User: The target is a DUF835 domain-containing protein from a Candidatus Bathyarchaeota archaeon.

Target sequence: MSGATLLYGSRRRLIEAIKNLTPKLIITSDFNLAEASIQNDDLIHIYEDPLMLGWSLTIPQSISYIVIDLQGFTSLSRDLAVNTARRIVSIAKGLCIAGKTKLIILSPARARMDGFTAPALPVHSIDDEVINLEANSSATIHNPLKLKN

Starting minibinder: MASEKIEEIRITDGATGEVRRIRRGEYEPFLASLPPEAREFAEKPYKLVILDLKDEDGNPYTVEIRYKS

Computed backbone of the complex, before any changes:
């Protein structure tokens, strides 16, 4: 079983990273992210309350990617947000196995005191890939998802 | 009209799981009742839009809008 890919960075960098992934299911609380990244064959799931998201997840037919935007989880306390997000990611990994799809997780970045950034919600497991979209001010080294030929 | 591009609207009650379908003649009043941002999405002929919403009493419900291909 392959792990998920966790991307973190600004909203603009996150949109750029996912907009060419298709067909995808976009699961987000952010209407602007959905609108900016949607393509014709893509599906949209807008959530409001992250605590209710798990019961509303369904597998749409014939998609290659499930993209979950964790921005809406930041309205919860940190422990609750991390625990809830981990539960949702576990459900989504199961859906991705069943559908033979790839799981992409979007997190806001947070600043550390040493000047580096980290994901605001560190929900990844040891098998997951974690990519900092803000690693180089002139641009990321490359689009990380395009390297997976 | 956006409603002409819609194949089905289903509503699932978040507390009970009961599912009901909106009759075709009620599509336009139903869409007009959505919050503005949700309405803007529902009016575009996407493929499938799922909206997790809450009513005025705070009760969760999910709207599924499937569009004609």
């Amino acid at each position: 079983m392959s792990g998920a890919t966790l991307l973190y960075g600004s909203r603009r960098r996150l949109i750029e990273a996912i907009k060419n992934l298709t067909p995808k299911l976009i699961i987000t609380s952010d209407f602007n992210l959905a609108e900016a990244s949607i393509q014709n064959d893509d599906l949209i799931h807008i959530y409001e309350d992250p605590l209710m998201l798990g019961w509303s997840l369904t597998i749409p037919q014939s998609i290659s990617y499930i993209v979950i935007d964790l921005q809406g989880f930041t309205s919860l306390s940190r422990d609750l947000a991390v625990n809830t997000a981990r539960r949702i990611v576990s459900i989504a990994k199961g859906l991705c196995i069943a559908g033979k799809t790839k799981l992409i997780i979007l997190s806001p970045a947070r600043a550390r005191m040493d000047g580096f950034t980290a994901p605001a919600l560190p929900v990844h497991s040891i098998d997951d890939e974690v990519i900092n979209l803000e690693a180089n001010s002139s641009a990321t080294i490359h689009n990380p998802l395009k390297l997976k030929n | 009209m956006a409603s002409e591009k819609i194949e089905e609207i289903r509503i699932t009650d978040g507390a009970t799981g009961e599912v009901r379908r909106i009759r075709r003649g009620e599509y336009e009043p139903f869409l007009a009742s959505l919050p503005p941002e949700a309405r803007e999405f529902a009016e575009k002929p996407y493929k499938l839009v799922i909206l997790d919403l809450k009513d005025e009493d705070g009760n969760p419900y999910t709207v599924e809008i499937r569009y004609k291909s």

All structures here, and the effects of every sequence change, are inferred from computer predictions rather than measured.

Is the binder substitution D52Y deleterious to binding of the target?

Model: Yes, it is predicted to be severely deleterious. Binder Asp52, on strand 3, hydrogen-bonds to target His45 and Ser56, rests against His45 and Tyr47, and pairs its backbone with Ile46. With tyrosine, no reliable binding mode emerges. A large ring probably cannot replace a short carboxylate among these polar partners. The starting design remains the incumbent, the best so far.

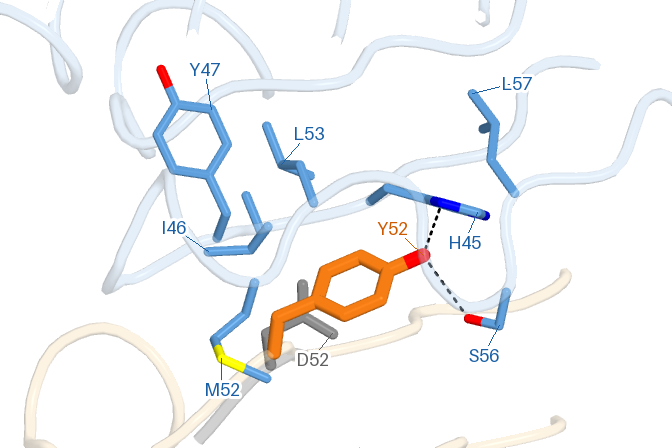
D52Y near target His45, Tyr47 and Ser56, with the old side chain gray, the new one orange and target residues blue. Throughout, dashed lines are the polar contacts of just the one model drawn; a bond that most other predictions lack is treated as absent in the text.

User: Could L48K with D52N boost binding to the target?

Model: No, the pair is predicted to reduce binding sharply and is dropped. Binder Leu48, also on strand 3, lies against target Leu43 and makes a backbone hydrogen bond to Ile44. After the change, the complex cannot be modelled with confidence. Lysine puts a charge beside a hydrophobic partner, while asparagine removes Asp52's charge and alters its hydrogen bonding. Either could be responsible.

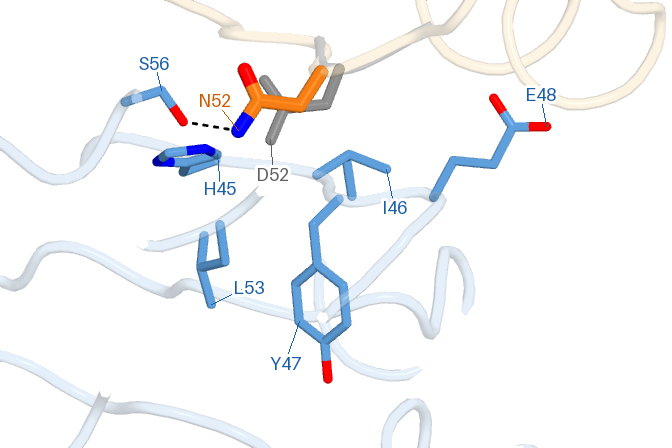
D52N beside target His45, Tyr47 and Ser56.

User: With E37F, would the binder hold the target more firmly?

Model: No, less firmly by prediction, so the incumbent stands. Binder Glu37, on helix 2, leans on target Phe31, and phenylalanine does too, while binder Phe41 loses touch with target Glu35. Pairing two aromatic rings brings no evident benefit, and the extra bulk may disturb how the helix sits.

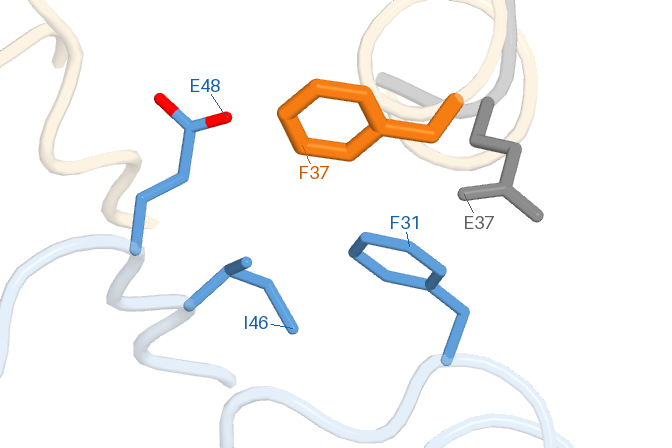
E37F with target Phe31, Ile46 and Glu48.

User: What would you expect K44N plus K47L to do to binding strength, if anything?

Model: I would expect them to weaken it greatly, and neither is kept. Both lysines sit in the binder loop before strand 3. Lys44 forms a salt bridge with target Glu35, and Lys47 lies against target Asp41 and Leu43. The variant has no dependable placement on the target. Removing positive charge from an acidic neighbourhood is a plausible cause, though the two effects cannot be separated.

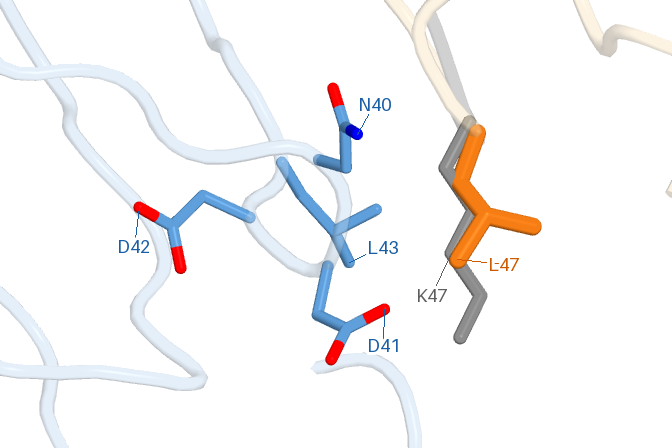
K47L near target Asp41 and Leu43.

User: True or false: compared with the incumbent, T62V changes binding very little.

Model: False; predicted binding improves, and this becomes the incumbent. Binder Thr62, on strand 4, only grazes target Trp55 and Ser56. Valine, with a methyl in place of the hydroxyl, settles against Trp55. Binder Pro60 also reaches Trp55, and binder Asp52 meets target Met52. A small adjustment in fit against this target helix may be what helps.

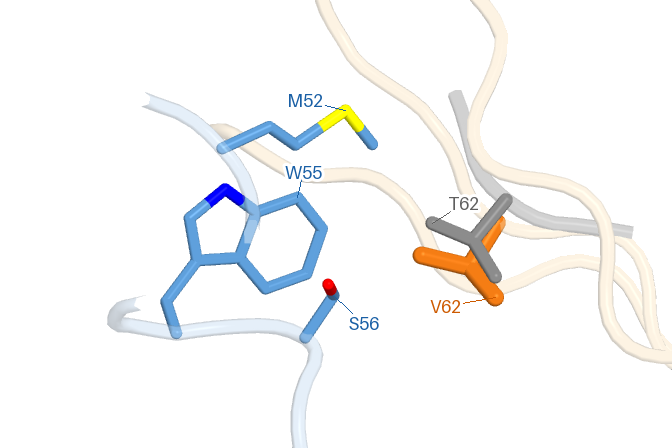
T62V with target Met52, Trp55 and Ser56.

User: Do F41Y and Y46F together give better affinity than the incumbent has?

Model: No, far poorer predicted affinity, so both are discarded. Binder Phe41, on helix 2, nestles among target Phe31, Ala34, Glu35 and Ile44, while binder Tyr46, in the following loop, covers target Ile38 and Ile44. The variant yields no trustworthy complex. Burying a new hydroxyl at 41 in mostly nonpolar surroundings could be costly, but losing the one at 46 may also matter.

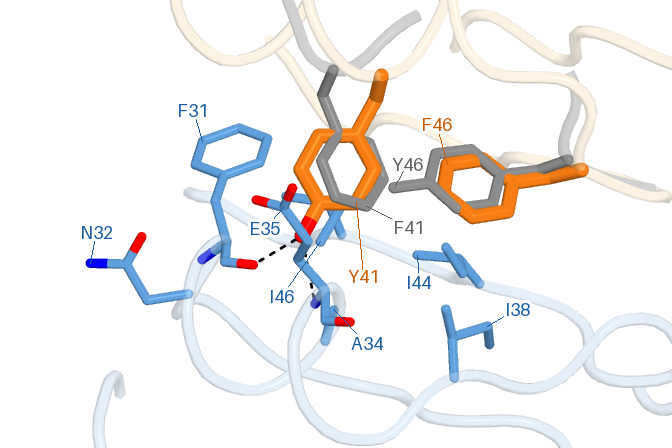
F41Y and Y46F among target Phe31, Ala34, Glu35, Ile38 and Ile44.

User: Is D52F deleterious to binding?

Model: Yes, heavily so in the prediction, and the Val62 design stays in place. Phenylalanine cannot supply the side-chain hydrogen bonds that binder Asp52 makes with target His45 and Ser56, and no convincing bound arrangement is found. This suggests that tyrosine's problem goes beyond its hydroxyl.

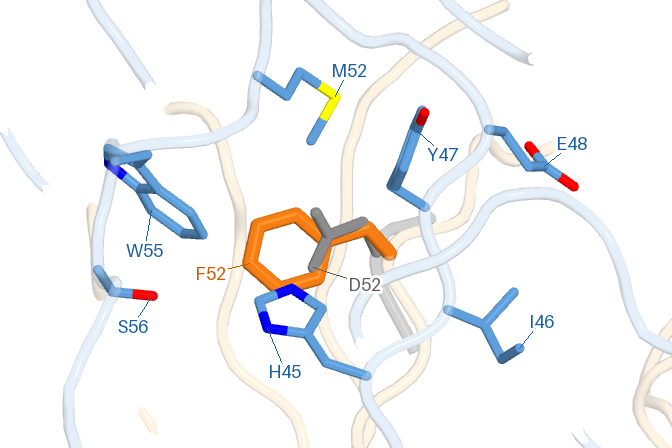
D52F near target His45, Tyr47, Met52 and Ser56.

User: Could D52Y boost binding now that the binder carries Val62?

Model: No, it is again predicted to reduce binding drastically and is set aside. Binder Asp52 now touches target Met52 as well as its earlier partners, yet replacing it with tyrosine still leaves the docking unresolved. The change on strand 4 apparently does nothing to accommodate a ring here.

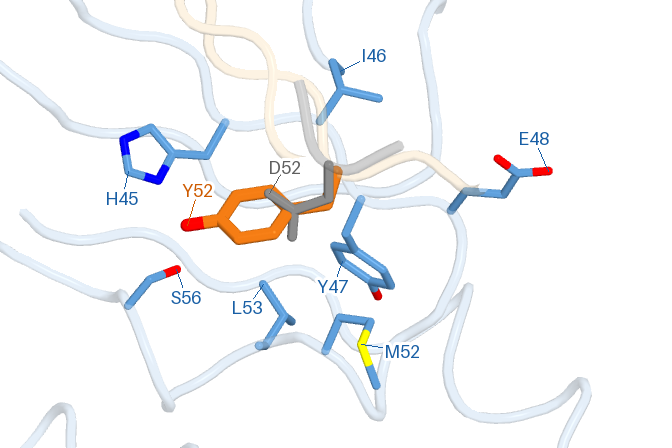
D52Y in the Val62 design, beside target His45, Met52 and Ser56.

User: With D52E and V62M, would the binder grip more firmly?

Model: No, a looser grip is predicted, so the incumbent holds. Binder Glu52 keeps the backbone bond to target Ile46 and the contact with Tyr47, and adds a backbone bond to Glu48, but it loses the hydrogen bonds to His45 and Ser56. Binder Met62 spans target Trp55 and Ser56, while binder Pro60 leaves Trp55. Glutamate may have the charge but too much length, although methionine could share the blame.

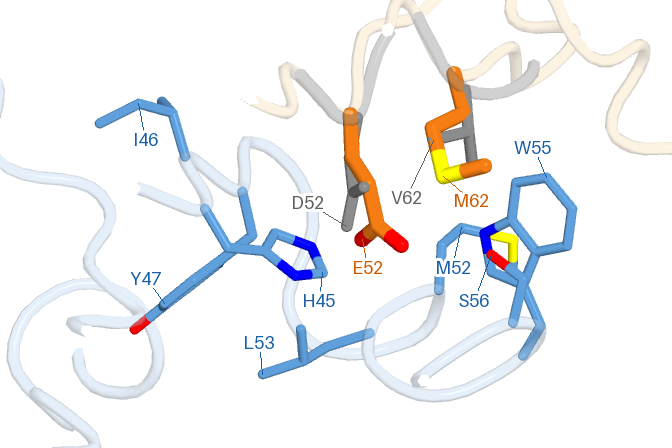
D52E and V62M around target His45, Tyr47, Trp55 and Ser56.

User: What should V62S do to the strength of binding?

Model: It is predicted to strengthen it, making the Ser62 design the incumbent. Serine merely brushes target Trp55, and the contacts that binder Asp52 and Pro60 gained with valine disappear. Further away, binder Phe41 shifts from target Glu35 to Ile46, and binder Lys44 rests against Glu35. The contacts do not clearly explain the gain, but close packing on Trp55 appears unnecessary.

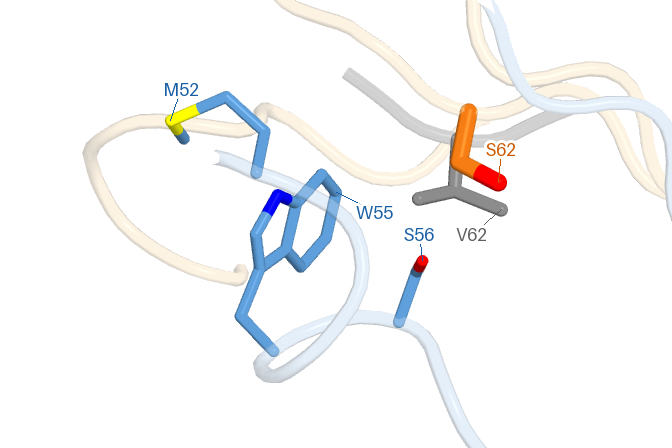
V62S beside target Met52, Trp55 and Ser56.

User: True or false: E37A with L51K changes binding very little.

Model: False; predicted binding deteriorates badly, and the pair is rejected. In the incumbent, binder Glu37 touches target Phe31, and binder Leu51, on strand 3, lies against target Ile46. No credible complex is obtained for the variant. Alanine has little reach, and lysine brings charge to a hydrophobic patch, but this step cannot tell which matters more.

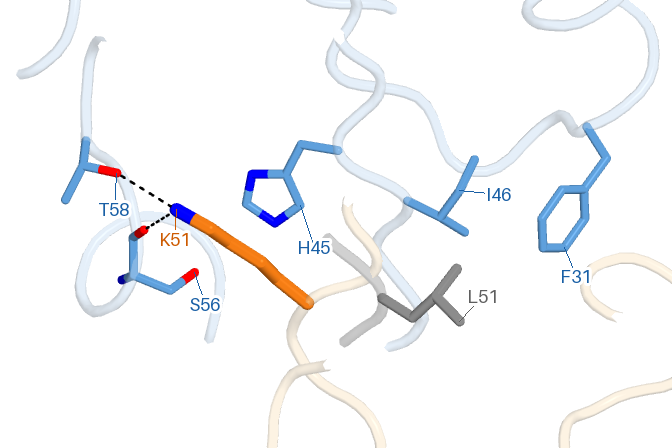
L51K near target Phe31, His45 and Ile46.

User: Does F41W give better affinity than the incumbent has?

Model: No, the computed affinity is much poorer, so Phe41 stays. Tryptophan still meets target Phe31, Ala34 and Ile44, but trades Ile46 for Glu35. Binder Lys44 and Lys47 also stop packing against target Glu35 and Asp41, respectively. The larger ring probably fits this hollow poorly and unsettles the adjoining loop.

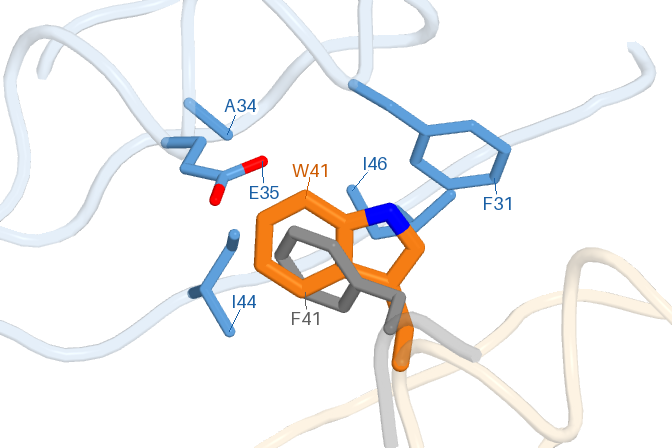
F41W among target Phe31, Ala34, Glu35, Ile44 and Ile46.

User: Is K47H together with L48M deleterious?

Model: Yes, strongly deleterious by prediction, leaving the incumbent unchanged. Binder Lys47 forms a salt bridge with target Asp41 in this design, whereas histidine loses Asp41 altogether and touches only Leu43. Binder Met48 retains the backbone bond to target Ile44 and adds contact with Leu43. The shorter, mostly uncharged histidine is a reasonable suspect, though it is not tested alone.

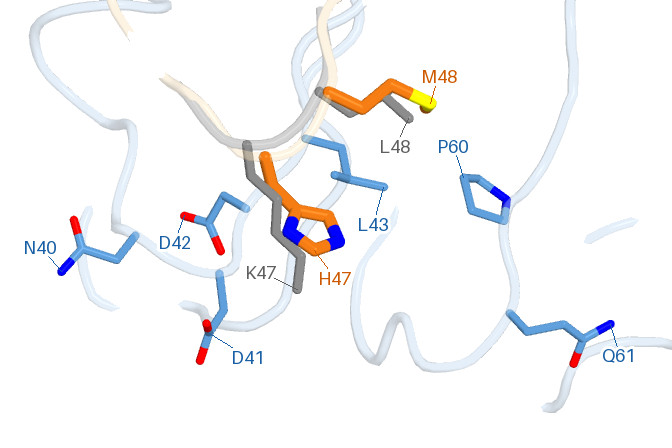
K47H and L48M near target Asp41, Leu43 and Pro60.

User: Could I50V boost binding?

Model: No, it is expected to reduce binding and is not adopted. Binder Ile50, in the middle of strand 3, makes backbone hydrogen bonds to target Ile44 and Ile46 and rests on His45. Valine preserves all of these, though binder Lys47 loses its salt bridge to target Asp41. Being one carbon smaller may loosen the fit, but the contacts leave the cause uncertain.

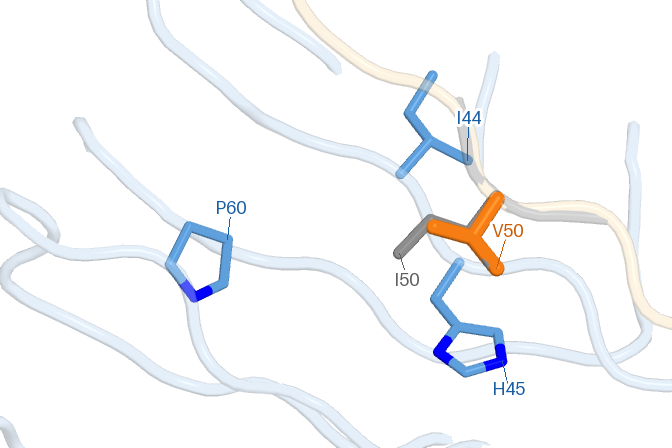
I50V with target Ile44, His45 and Pro60.

User: With G14L, would the binder hold on more firmly?

Model: No, about as firmly as before in the prediction, so glycine is retained. Binder Gly14 sits in a loop that just skims target Trp55, and leucine reaches Ser56 instead. There seems to be room for a side chain at this edge, with little to gain from it.

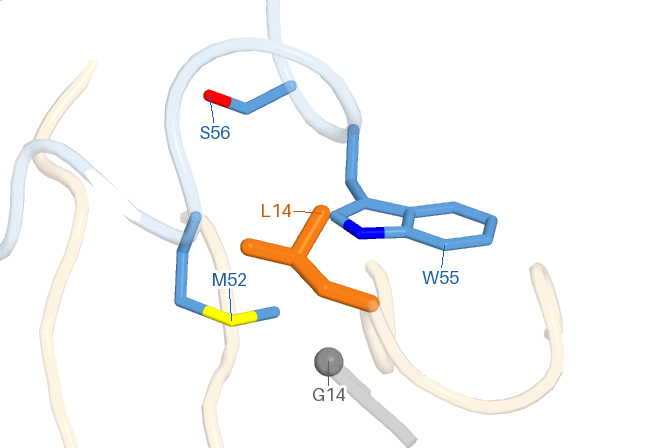
G14L near target Met52, Trp55 and Ser56.

User: What would you expect from K47I combined with K54E?

Model: I would expect much weaker binding, and neither is carried forward. Binder Ile47 still touches target Asp41 and Leu43 but cannot form a salt bridge. On strand 3, binder Lys54 pairs with target Asp49, and glutamate turns that attraction into a close approach of like charges. Both changes plausibly hurt on this acidic surface, in unknown proportions.

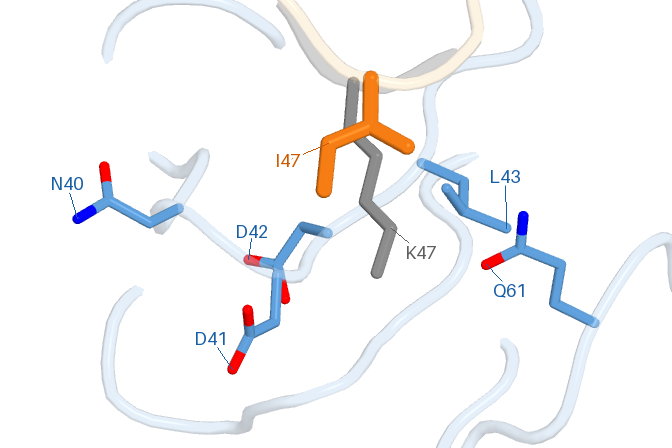
K47I beside target Asp41 and Leu43.

User: True or false: E37Q changes binding very little.

Model: True, as modelled, and the incumbent stays. Glutamine lies against target Phe31 just as binder Glu37 does. The two have nearly the same shape, so the negative charge at this position seems dispensable.

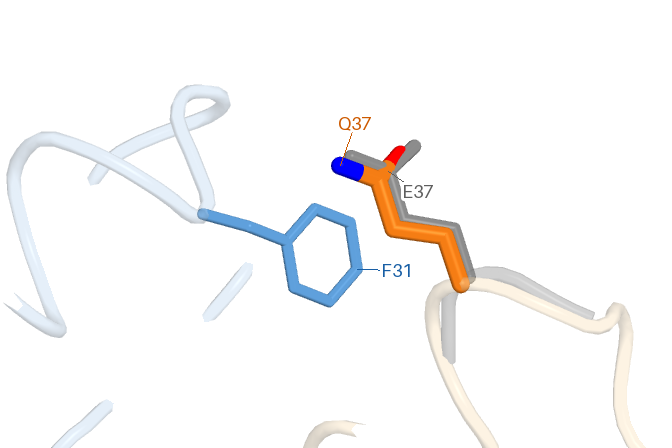
E37Q beside target Phe31.

User: Does L51Y give better affinity than the incumbent has?

Model: No, about equal predicted affinity, so Leu51 remains. Binder Tyr51 keeps the contact with target Ile46 and extends to Phe31, while binder Phe41 loses Ala34 and Ile46. The two rings may compete for one hydrophobic patch, with gains and losses cancelling.

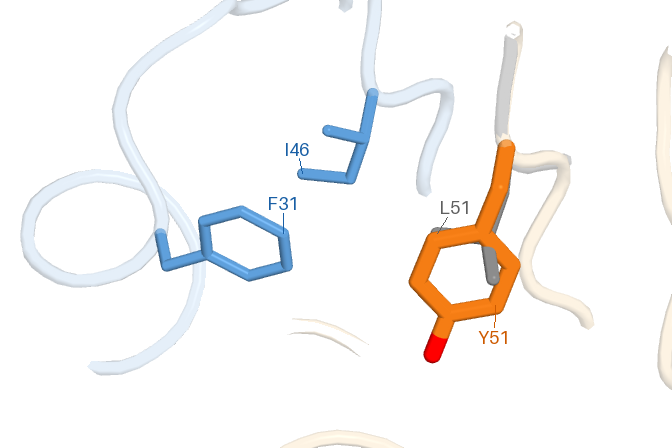
L51Y with target Phe31 and Ile46.

User: Is E37R with A42V deleterious to binding?

Model: No, the pair is predicted to be advantageous and becomes the incumbent. Binder Arg37 still lies on target Phe31, and now hydrogen-bonds to Asn32 and forms a salt bridge with Glu35. Binder Phe41 regains Glu35, while binder Lys47 loses its salt bridge to target Asp41. Position 42, also on helix 2, has no consistent target contact as either alanine or valine. Arginine's reach and positive charge offer the likelier explanation, but an indirect contribution from valine cannot be excluded.

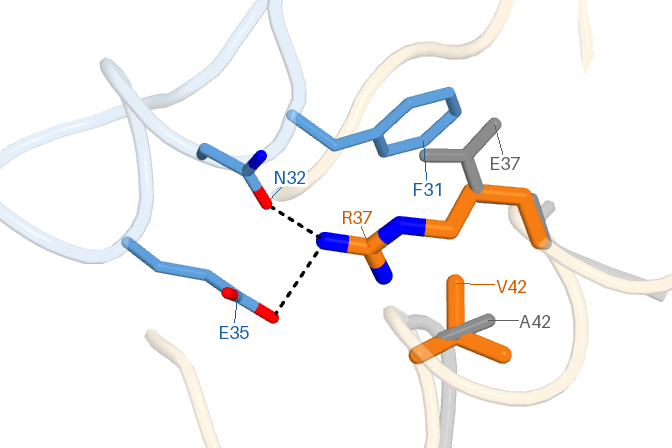
E37R and A42V, with target Phe31, Asn32 and Glu35.

User: Which design is best overall?

Model: The one carrying E37R, A42V and T62S, the last reached by way of valine. It is predicted to bind far better than the starting design, with a confidently modelled interface.

Its sequence: MASEKIEEIRITDGATGEVRRIRRGEYEPFLASLPPRAREFVEKPYKLVILDLKDEDGNPYSVEIRYKS

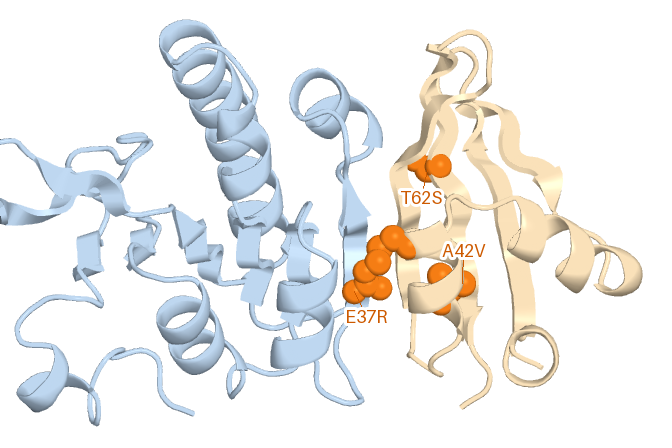
The whole final complex, with the target pale blue, the binder pale orange and side chains that differ from the start as orange spheres.

User: What does this target want from a binder?

Model: The predictions favor a strand that pairs with target Ile44 and Ile46 through the backbones of binder Leu48, Ile50 and Asp52. At 50, isoleucine does better than valine. At 52, they favor a short carboxylate that hydrogen-bonds to target His45 and Ser56: aromatic rings fare very badly, and asparagine and glutamate each lose as part of a pair.

Next to that strand, they favor hydrophobic cover for target Phe31, Ala34, Ile38, Ile44 and Ile46, supplied by binder Ala38, Phe41, Tyr46, Val49 and Leu51. Position 41 prefers phenylalanine to the larger tryptophan, while 51 accepts leucine or tyrosine.

Around this core, they favor positive side chains facing the target's acids: binder Arg37 and Lys44 at Glu35, Lys47 by Asp41, and Lys54 at Asp49. That evidence comes from paired substitutions, and Lys47's salt bridge itself appears optional. Near target Trp55, a small serine does best at binder position 62, and added bulk at 14 brings nothing.

The changes to avoid, on these predictions, are aromatic rings at binder positions 37 and 52, a larger ring at 41, and probably lysine at 48 or 51 or the removal of the lysines facing the acidic rim.